A nanobody against a DUF3048 domain-containing protein

We start with a nanobody of 113 residues that has no reliably predicted way of sitting on its target, a DUF3048 domain-containing protein from Eubacteriales. Every structure and every verdict on binding here is computed, and none has been checked by experiment.

The target sequence, which may be one domain of the protein, is: MRKTQNSQTQKKAEKVNLSYSAEYKSYYEYDADKKLYFRFRNGKPHIERQTEEQLTTKNIIIQKVKNYDIKGDQYGRQEVNTVGSGEGYYITNGKCIEITWSKSSRTERTKYLDSEGKEIVLNPGQTWIQIFPVSGKIEIE

The starting nanobody is: DVQLVESGGGLVQPGGSLRLSCAASESISGINRLAWYRQGPGEQRELVAVIFRTGKTNYADSVKGRFTISRDNAKNMVYLLMSNLRPEDTAVYYCNRGLLAPWGQGTQVTVSS

Predicted starting complex, target first:
């Protein structure tokens, strides 16, 4: 199993709140027994339509972007709003680290860098990438 | 906690250049990441440039090609060389280690004719 980061300060991340407006709130809660984050939207479990089960993820990347359109689909706007460089968080196993994201052009993949400038190594499992405006509120507990 | 003190701001005409300095109270040789941020009137603070201990750098798209971040570990200094300045570069500039570290007072850069 790969490590995410050995030399970087990690903060507790058992509750992750992302709110841009009254209409767009995402919340993740870590379950230590299952080692998964359970996703909530606007105060309710976020249920996958096809399976009718609550969405879960192993890892979360929060990518903070400037000029994010609050009316846009957070999942569908990554490429348009993500050229350049900015800040974010990598959240896994109940902990988070600060990261720098970098995307040199629309056709290049986004790189997520740790505090040493090295690409992070994701823990095995699903990773949910949350594109989030710098003007929004992020609370990590 | 290391204290970081920004200086070198001022009034400059469009197209001009300015070098900002960030003096650290302690050695920065062990600090993996140092960055410049800015906050314009009525705007949120944004990342401008980052430099890692390895010398690797990244820039916000709006300043790429015009700004250069550097660090001098021997002098405990971080610099931001700004060239071809534009009115939209007007902001208070801050030097910091990351989002979770305390912020200094910053240094004002005003680009106006």
């Amino acid at each position: 199993m790969r490590k995410t980061q050995n030399s970087q300060t990690q903060k507790k991340a058992e509750k992750v709140n992302l709110s841009y407006s009254a209409e767009y709130k995402s919340y993740y809660e870590y379950d230590a027994d299952k080692k998964l984050y359970f996703r909530f939207r606007n105060g309710k479990p976020h249920i996958e339509r096809q399976t009718e089960e609550q969405l879960t993820t192993k890892n979360i990347i929060i990518q903070k972007v400037k000029n994010y359109d609050i009316k846009g689909d957070q999942y569908g706007r990554q490429e348009v709003n993500t050229v350049g460089s900015g800040e974010g968080y990598y959240i896994t196993n109940g902990k988070c680290i600060e990261i720098t994201w970098s995307k040199s052009s629309r056709t290049e993949r986004t790189k997520y860098l740790d505090s040493e400038g090295k690409e992070i190594v994701l823990n095995p499992g699903q990773t949910w990438i949350q594109i989030f405006p710098v003007s929004g509120k992020i609370e990590i507990e | 906690d290391v204290q970081l003190v920004e200086s070198g701001g001022g009034l400059v005409q469009p197209g001009g250049s300015l070098r900002l300095s960030c003096a650290a109270s302690e050695s920065i040789s062990g600090i993996n990441r140092l960055a410049w941020y800015r906050q314009g009137p009525g705007e949120q603070r944004e990342l401008v440039a980052v430099i890692f201990r390895t010398g690797k750098t990244n820039y916000a798209d709006s300043v790429k090609g015009r700004f250069t971040i550097s660090r001098d570990n021997a002098k405990n200094m971080v610099y931001l060389l700004m060239s071809n300045l534009r009115p939209e570069d007007t902001a208070v500039y801050y030097c910091n280690r990351g989002l979770l570290a305390p912020w200094g007072q910053g240094t004002q850069v005003t680009v106006s004719s």

Residues are numbered sequentially along each chain, without an antibody numbering scheme. Each trial makes a mutation in the best binder so far, which we call the parent.

We begin with Tyr59Leu, in the binder's CDR2 loop. Set against the parent, its predicted binding is judged worse. Neither version settles convincingly on the target, so we have no contacts to explain why, and Tyr59 stays.

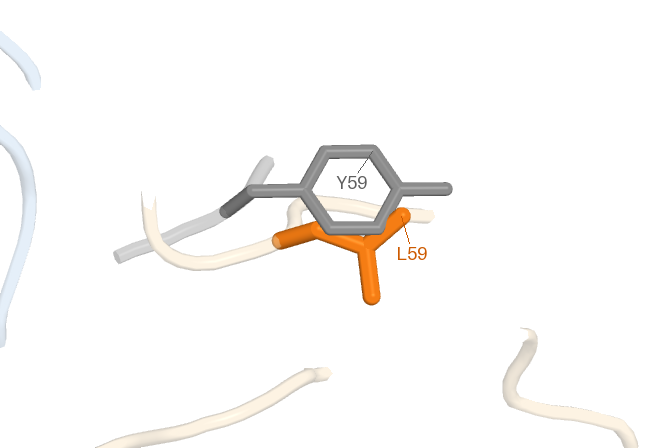
Tyr59Leu, with the old side chain in gray and the new one in orange; target residues, blue in other close-ups, are too distant to be drawn. The close-ups each come from a single predicted structure, whose polar contacts are dashed; only those that persist from model to model count as bonds in the text.

In silico, Phe52Leu, also in CDR2, should lower affinity for the target. The binder's placement is uncertain with either side chain, so we cannot say what the ring contributes. We keep the starting design.

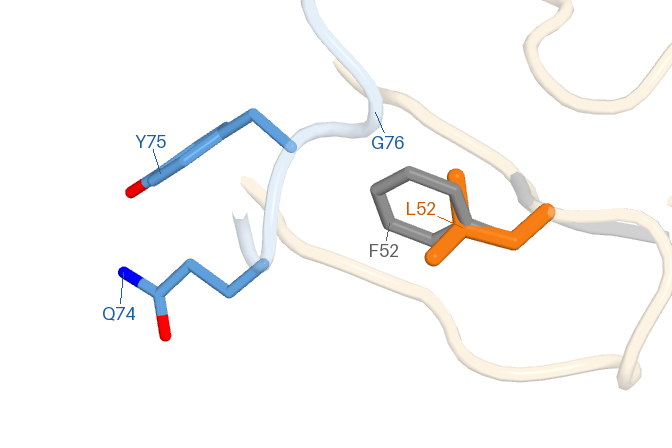
Phe52Leu, with the old binder laid onto the new pose, near target Gln74, Tyr75 and Gly76.

The thing to know about Asn32Ser, in CDR1, is that it is predicted to strengthen the interaction. The binder now takes up a credible position, with Ser32 hydrogen bonding to the backbone of target Ser115. Serine is shorter than asparagine, and may let the loop approach that backbone closely. This variant becomes the parent.

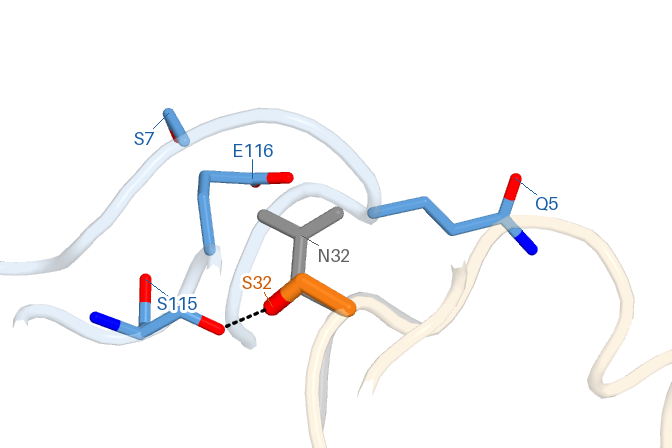
Asn32Ser, shown with target Gln5, Ser7, Ser115 and Glu116.

Asn58Leu in the binder's CDR2: predicted binding far up against the parent. The asparagine hydrogen bonds to target Ser85 and Ser102, both in strands. Leucine gives up those bonds and rests against Ser102, while the backbone of its neighbour, binder Tyr59, gains a hydrogen bond to Ser85. A plausible reading is that a nonpolar side chain is cheaper to bury here and lets the main chain do the polar work. We carry Leu58 forward along with Ser32.

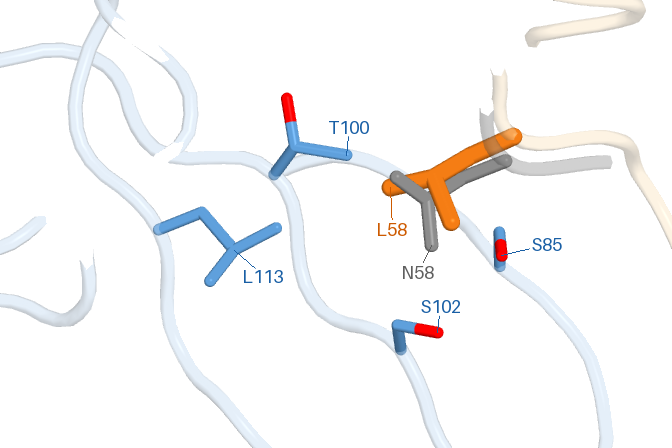
Asn58Leu, shown with target Ser85, Thr100, Ser102 and Leu113.

Per the model, binding after Phe52Met moves sharply downward. In the parent, this CDR2 ring lies against a target loop, at Ser115, Glu116 and Gly117. With methionine, the binder can no longer be placed with confidence. Methionine is hydrophobic but flexible, which suggests that a greasy side chain alone is not enough. The parent stands.

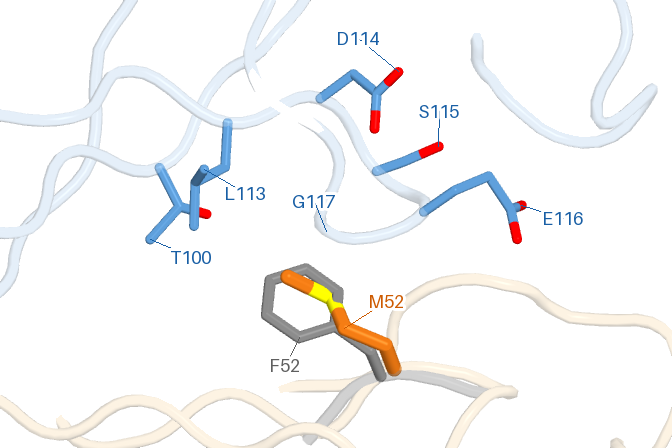
Phe52Met, beside target Thr100 and the stretch from Leu113 to Gly117.

Tyr59Leu is now compared with the parent that carries Ser32 and Leu58, and its computed binding comes out worse. The backbone hydrogen bond from binder Tyr59 to target Ser85 gives way to a glancing contact. Since that bond comes from the main chain, the ring may act indirectly, by holding this part of CDR2 in position. We keep the tyrosine.

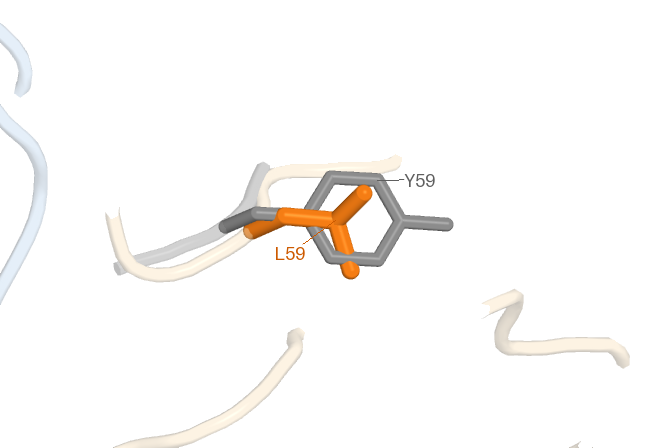
Tyr59Leu, with no target residue near enough to be drawn.

By the calculation, Phe52Gln should lower affinity greatly. The ring's packing against target Ser115, Glu116 and Gly117 is lost, and no dependable arrangement of the complex remains. An amide could in principle hydrogen bond to such a polar loop, but that apparently cannot replace a broad aromatic face. The mutation is dropped.

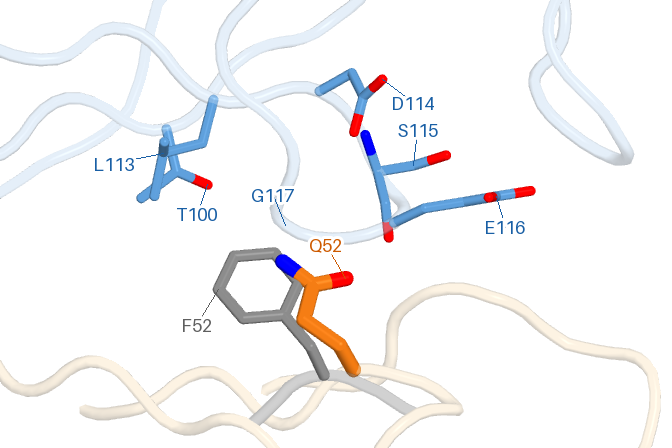
Phe52Gln, with target Thr100 and Leu113 through Gly117.

What matters about Leu58His is that it greatly weakens the modelled interaction. Leucine simply packs against target Ser102, whereas histidine packs there, hydrogen bonds to it and also reaches target Leu113. The added contacts do not explain the loss. One possibility is that stripping water from the polar ring costs more than they repay. Leu58 stays.

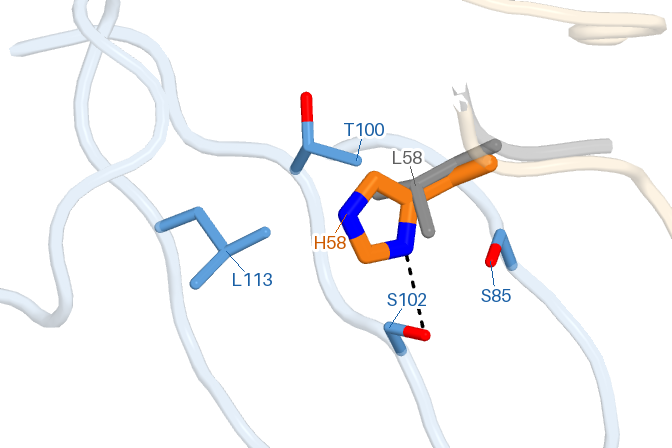
Leu58His, among target Ser85, Thr100, Ser102 and Leu113.

Leu58Ser on the binder: expected binding far down against the parent. Serine trades leucine's packing for hydrogen bonds to target Ser85 and Ser102, the same partners the original asparagine had. Asparagine, histidine and serine all form hydrogen bonds here, and all fare much worse than leucine. The site seems to prefer nonpolar bulk despite the serines around it, and the parent is unchanged.

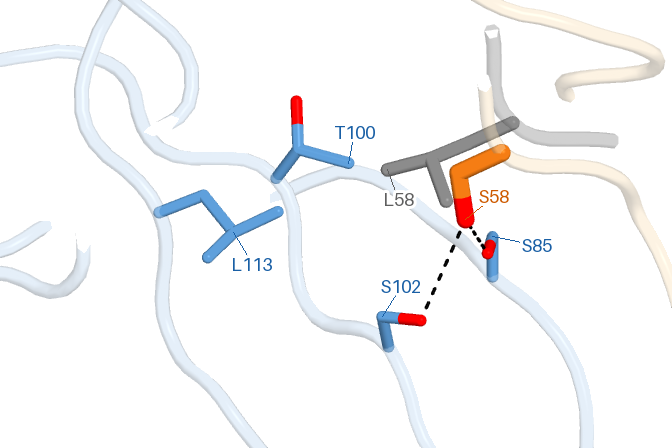
Leu58Ser, with target Ser85, Thr100, Ser102 and Leu113.

According to the model, binding after Phe52Leu, this time in the current parent, moves steeply downward. Phenylalanine covers the target loop from Ser115 to Gly117, but with leucine the binder has no well-defined seat. A branched aliphatic group presumably cannot reproduce the fit of a flat ring. We retain Phe52.

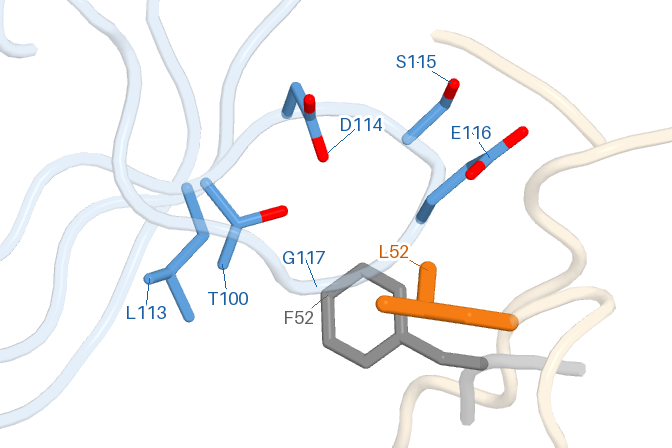
Phe52Leu, beside target Thr100 and Leu113 through Gly117.

The Ser32Thr variant is weighed against the parent, and its predicted binding is judged about equivalent. Both CDR1 residues pack against target Ser115 and hydrogen bond to its backbone and side chain. Threonine also touches target Glu116, with no clear benefit. The shared hydroxyl on a short side chain looks like the useful feature, and we continue with serine.

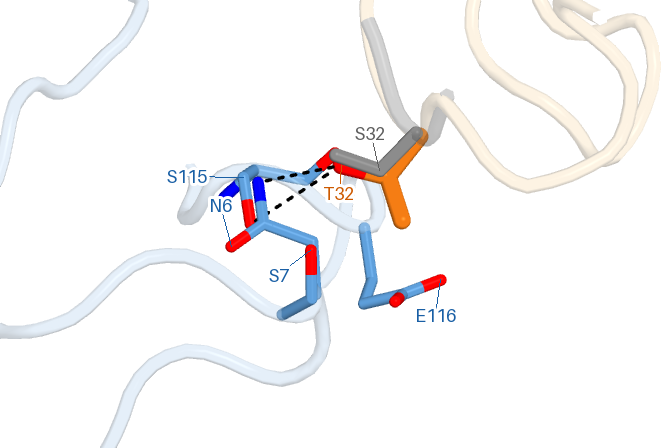
Ser32Thr, shown with target Asn6, Ser7, Ser115 and Glu116.

In silico, Phe52Ser should reduce affinity by a wide margin. Serine removes nearly all the surface that the binder's ring lays against target Ser115, Glu116 and Gly117, and the docking becomes uncertain. It is probably too small to fill that space, and it is not kept.

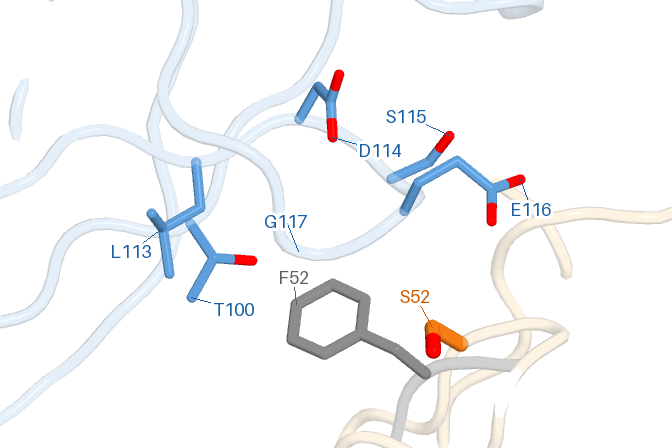
Phe52Ser, near target Thr100 and the segment from Leu113 to Gly117.

The point about Phe52Thr is that it is expected to weaken the interaction severely. Again we go from a ring resting on the target's Ser115 to Gly117 loop to a complex with no trustworthy geometry. Polar and nonpolar replacements behave alike, which points to the size and flatness of phenylalanine. Phe52 remains in the parent.

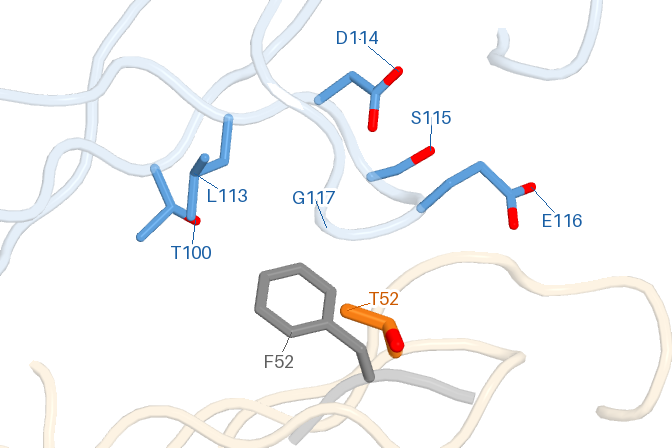
Phe52Thr, shown with target Thr100 and Leu113 through Gly117.

Gly98Leu in the binder's CDR3: computed binding roughly flat against the parent. Glycine only grazes target Glu98, and leucine packs against it. Elsewhere, binder Leu99 loses its packing with target Tyr89, and binder Ser32 shifts its packing from target Ser115 to Glu116. The gains and losses seem to cancel, so we stay with glycine.

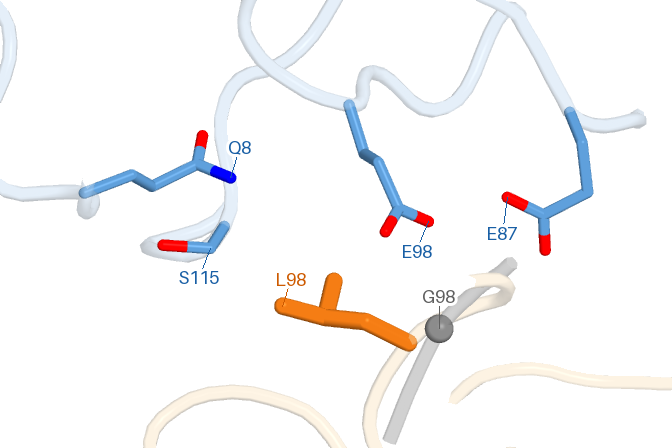
Gly98Leu, with target Gln8, Glu87, Glu98 and Ser115.

Per the model, binding after Leu100Trp, also in CDR3, moves upward. Leucine packs against target Lys11, Tyr89 and Glu98, and its backbone hydrogen bonds to Glu98. Tryptophan preserves all of that and extends to target Thr9, Cys96 and Ile97. The larger indole probably covers surface on these strands and the nearby loop that leucine cannot reach. Trp100 joins the parent.

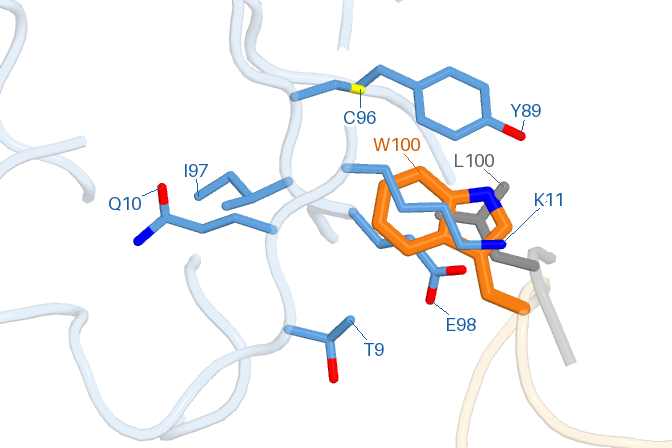
Leu100Trp, with target Thr9, Lys11, Tyr89, Cys96, Ile97 and Glu98.

Lys56Ile, in CDR2, is compared with this new parent, and its modelled binding is judged about the same. Lysine hydrogen bonds to the backbone of target Gly117, while isoleucine makes no lasting contact with the target. Binder Ser32 also loses its packing against target Ser115. Those contacts appear to contribute little, but nothing is gained either, so Lys56 stays.

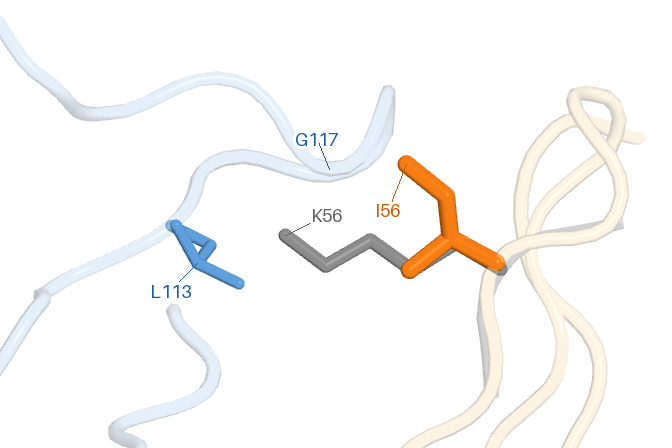
Lys56Ile, shown with target Leu113 and Gly117.

The best design overall therefore carries Asn32Ser, Asn58Leu and Leu100Trp. Its predicted binding is far better than that of the starting nanobody, and its interface is modelled with confidence.

Its sequence is: DVQLVESGGGLVQPGGSLRLSCAASESISGISRLAWYRQGPGEQRELVAVIFRTGKTLYADSVKGRFTISRDNAKNMVYLLMSNLRPEDTAVYYCNRGLWAPWGQGTQVTVSS

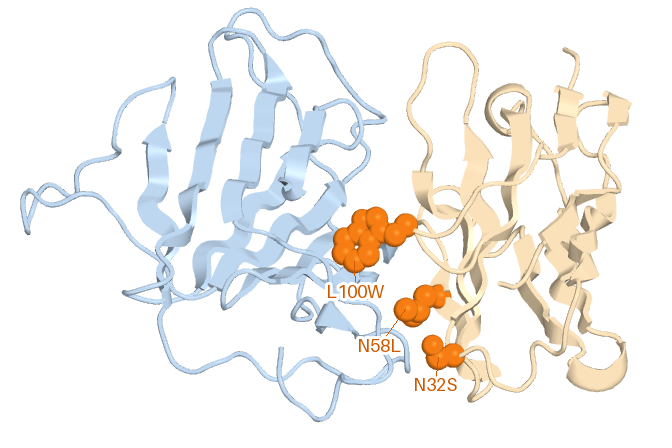
The whole final complex, with the target in pale blue, the binder in pale orange and the side chains that differ from the start as orange spheres.

So what does this target want from a binder? At the target loop from Ser115 to Gly117, the predictions favor phenylalanine at binder position 52 and a short hydroxyl side chain, serine or threonine, at 32. Against target Ser102 they favor nonpolar leucine at 58, with tyrosine kept at 59, whose backbone pairs with that of target Ser85. Over the patch around target Tyr89 and Glu98, they favor the broad ring of tryptophan at binder position 100.

Salt bridges complete the modelled interface, joining binder Arg33, Glu46 and Arg53 to target Glu87, Lys66 and Glu116, respectively, although no trial tests their worth. Binder positions 56 and 98 each tolerate the one hydrophobic replacement tried, without benefit.

The predictions argue against smaller, nonaromatic residues at 52, polar residues at 58 and leucine at 59. On the whole they favor well-fitted packing alongside backbone hydrogen bonds, and as position 58 shows, extra side-chain hydrogen bonds need not make a better design.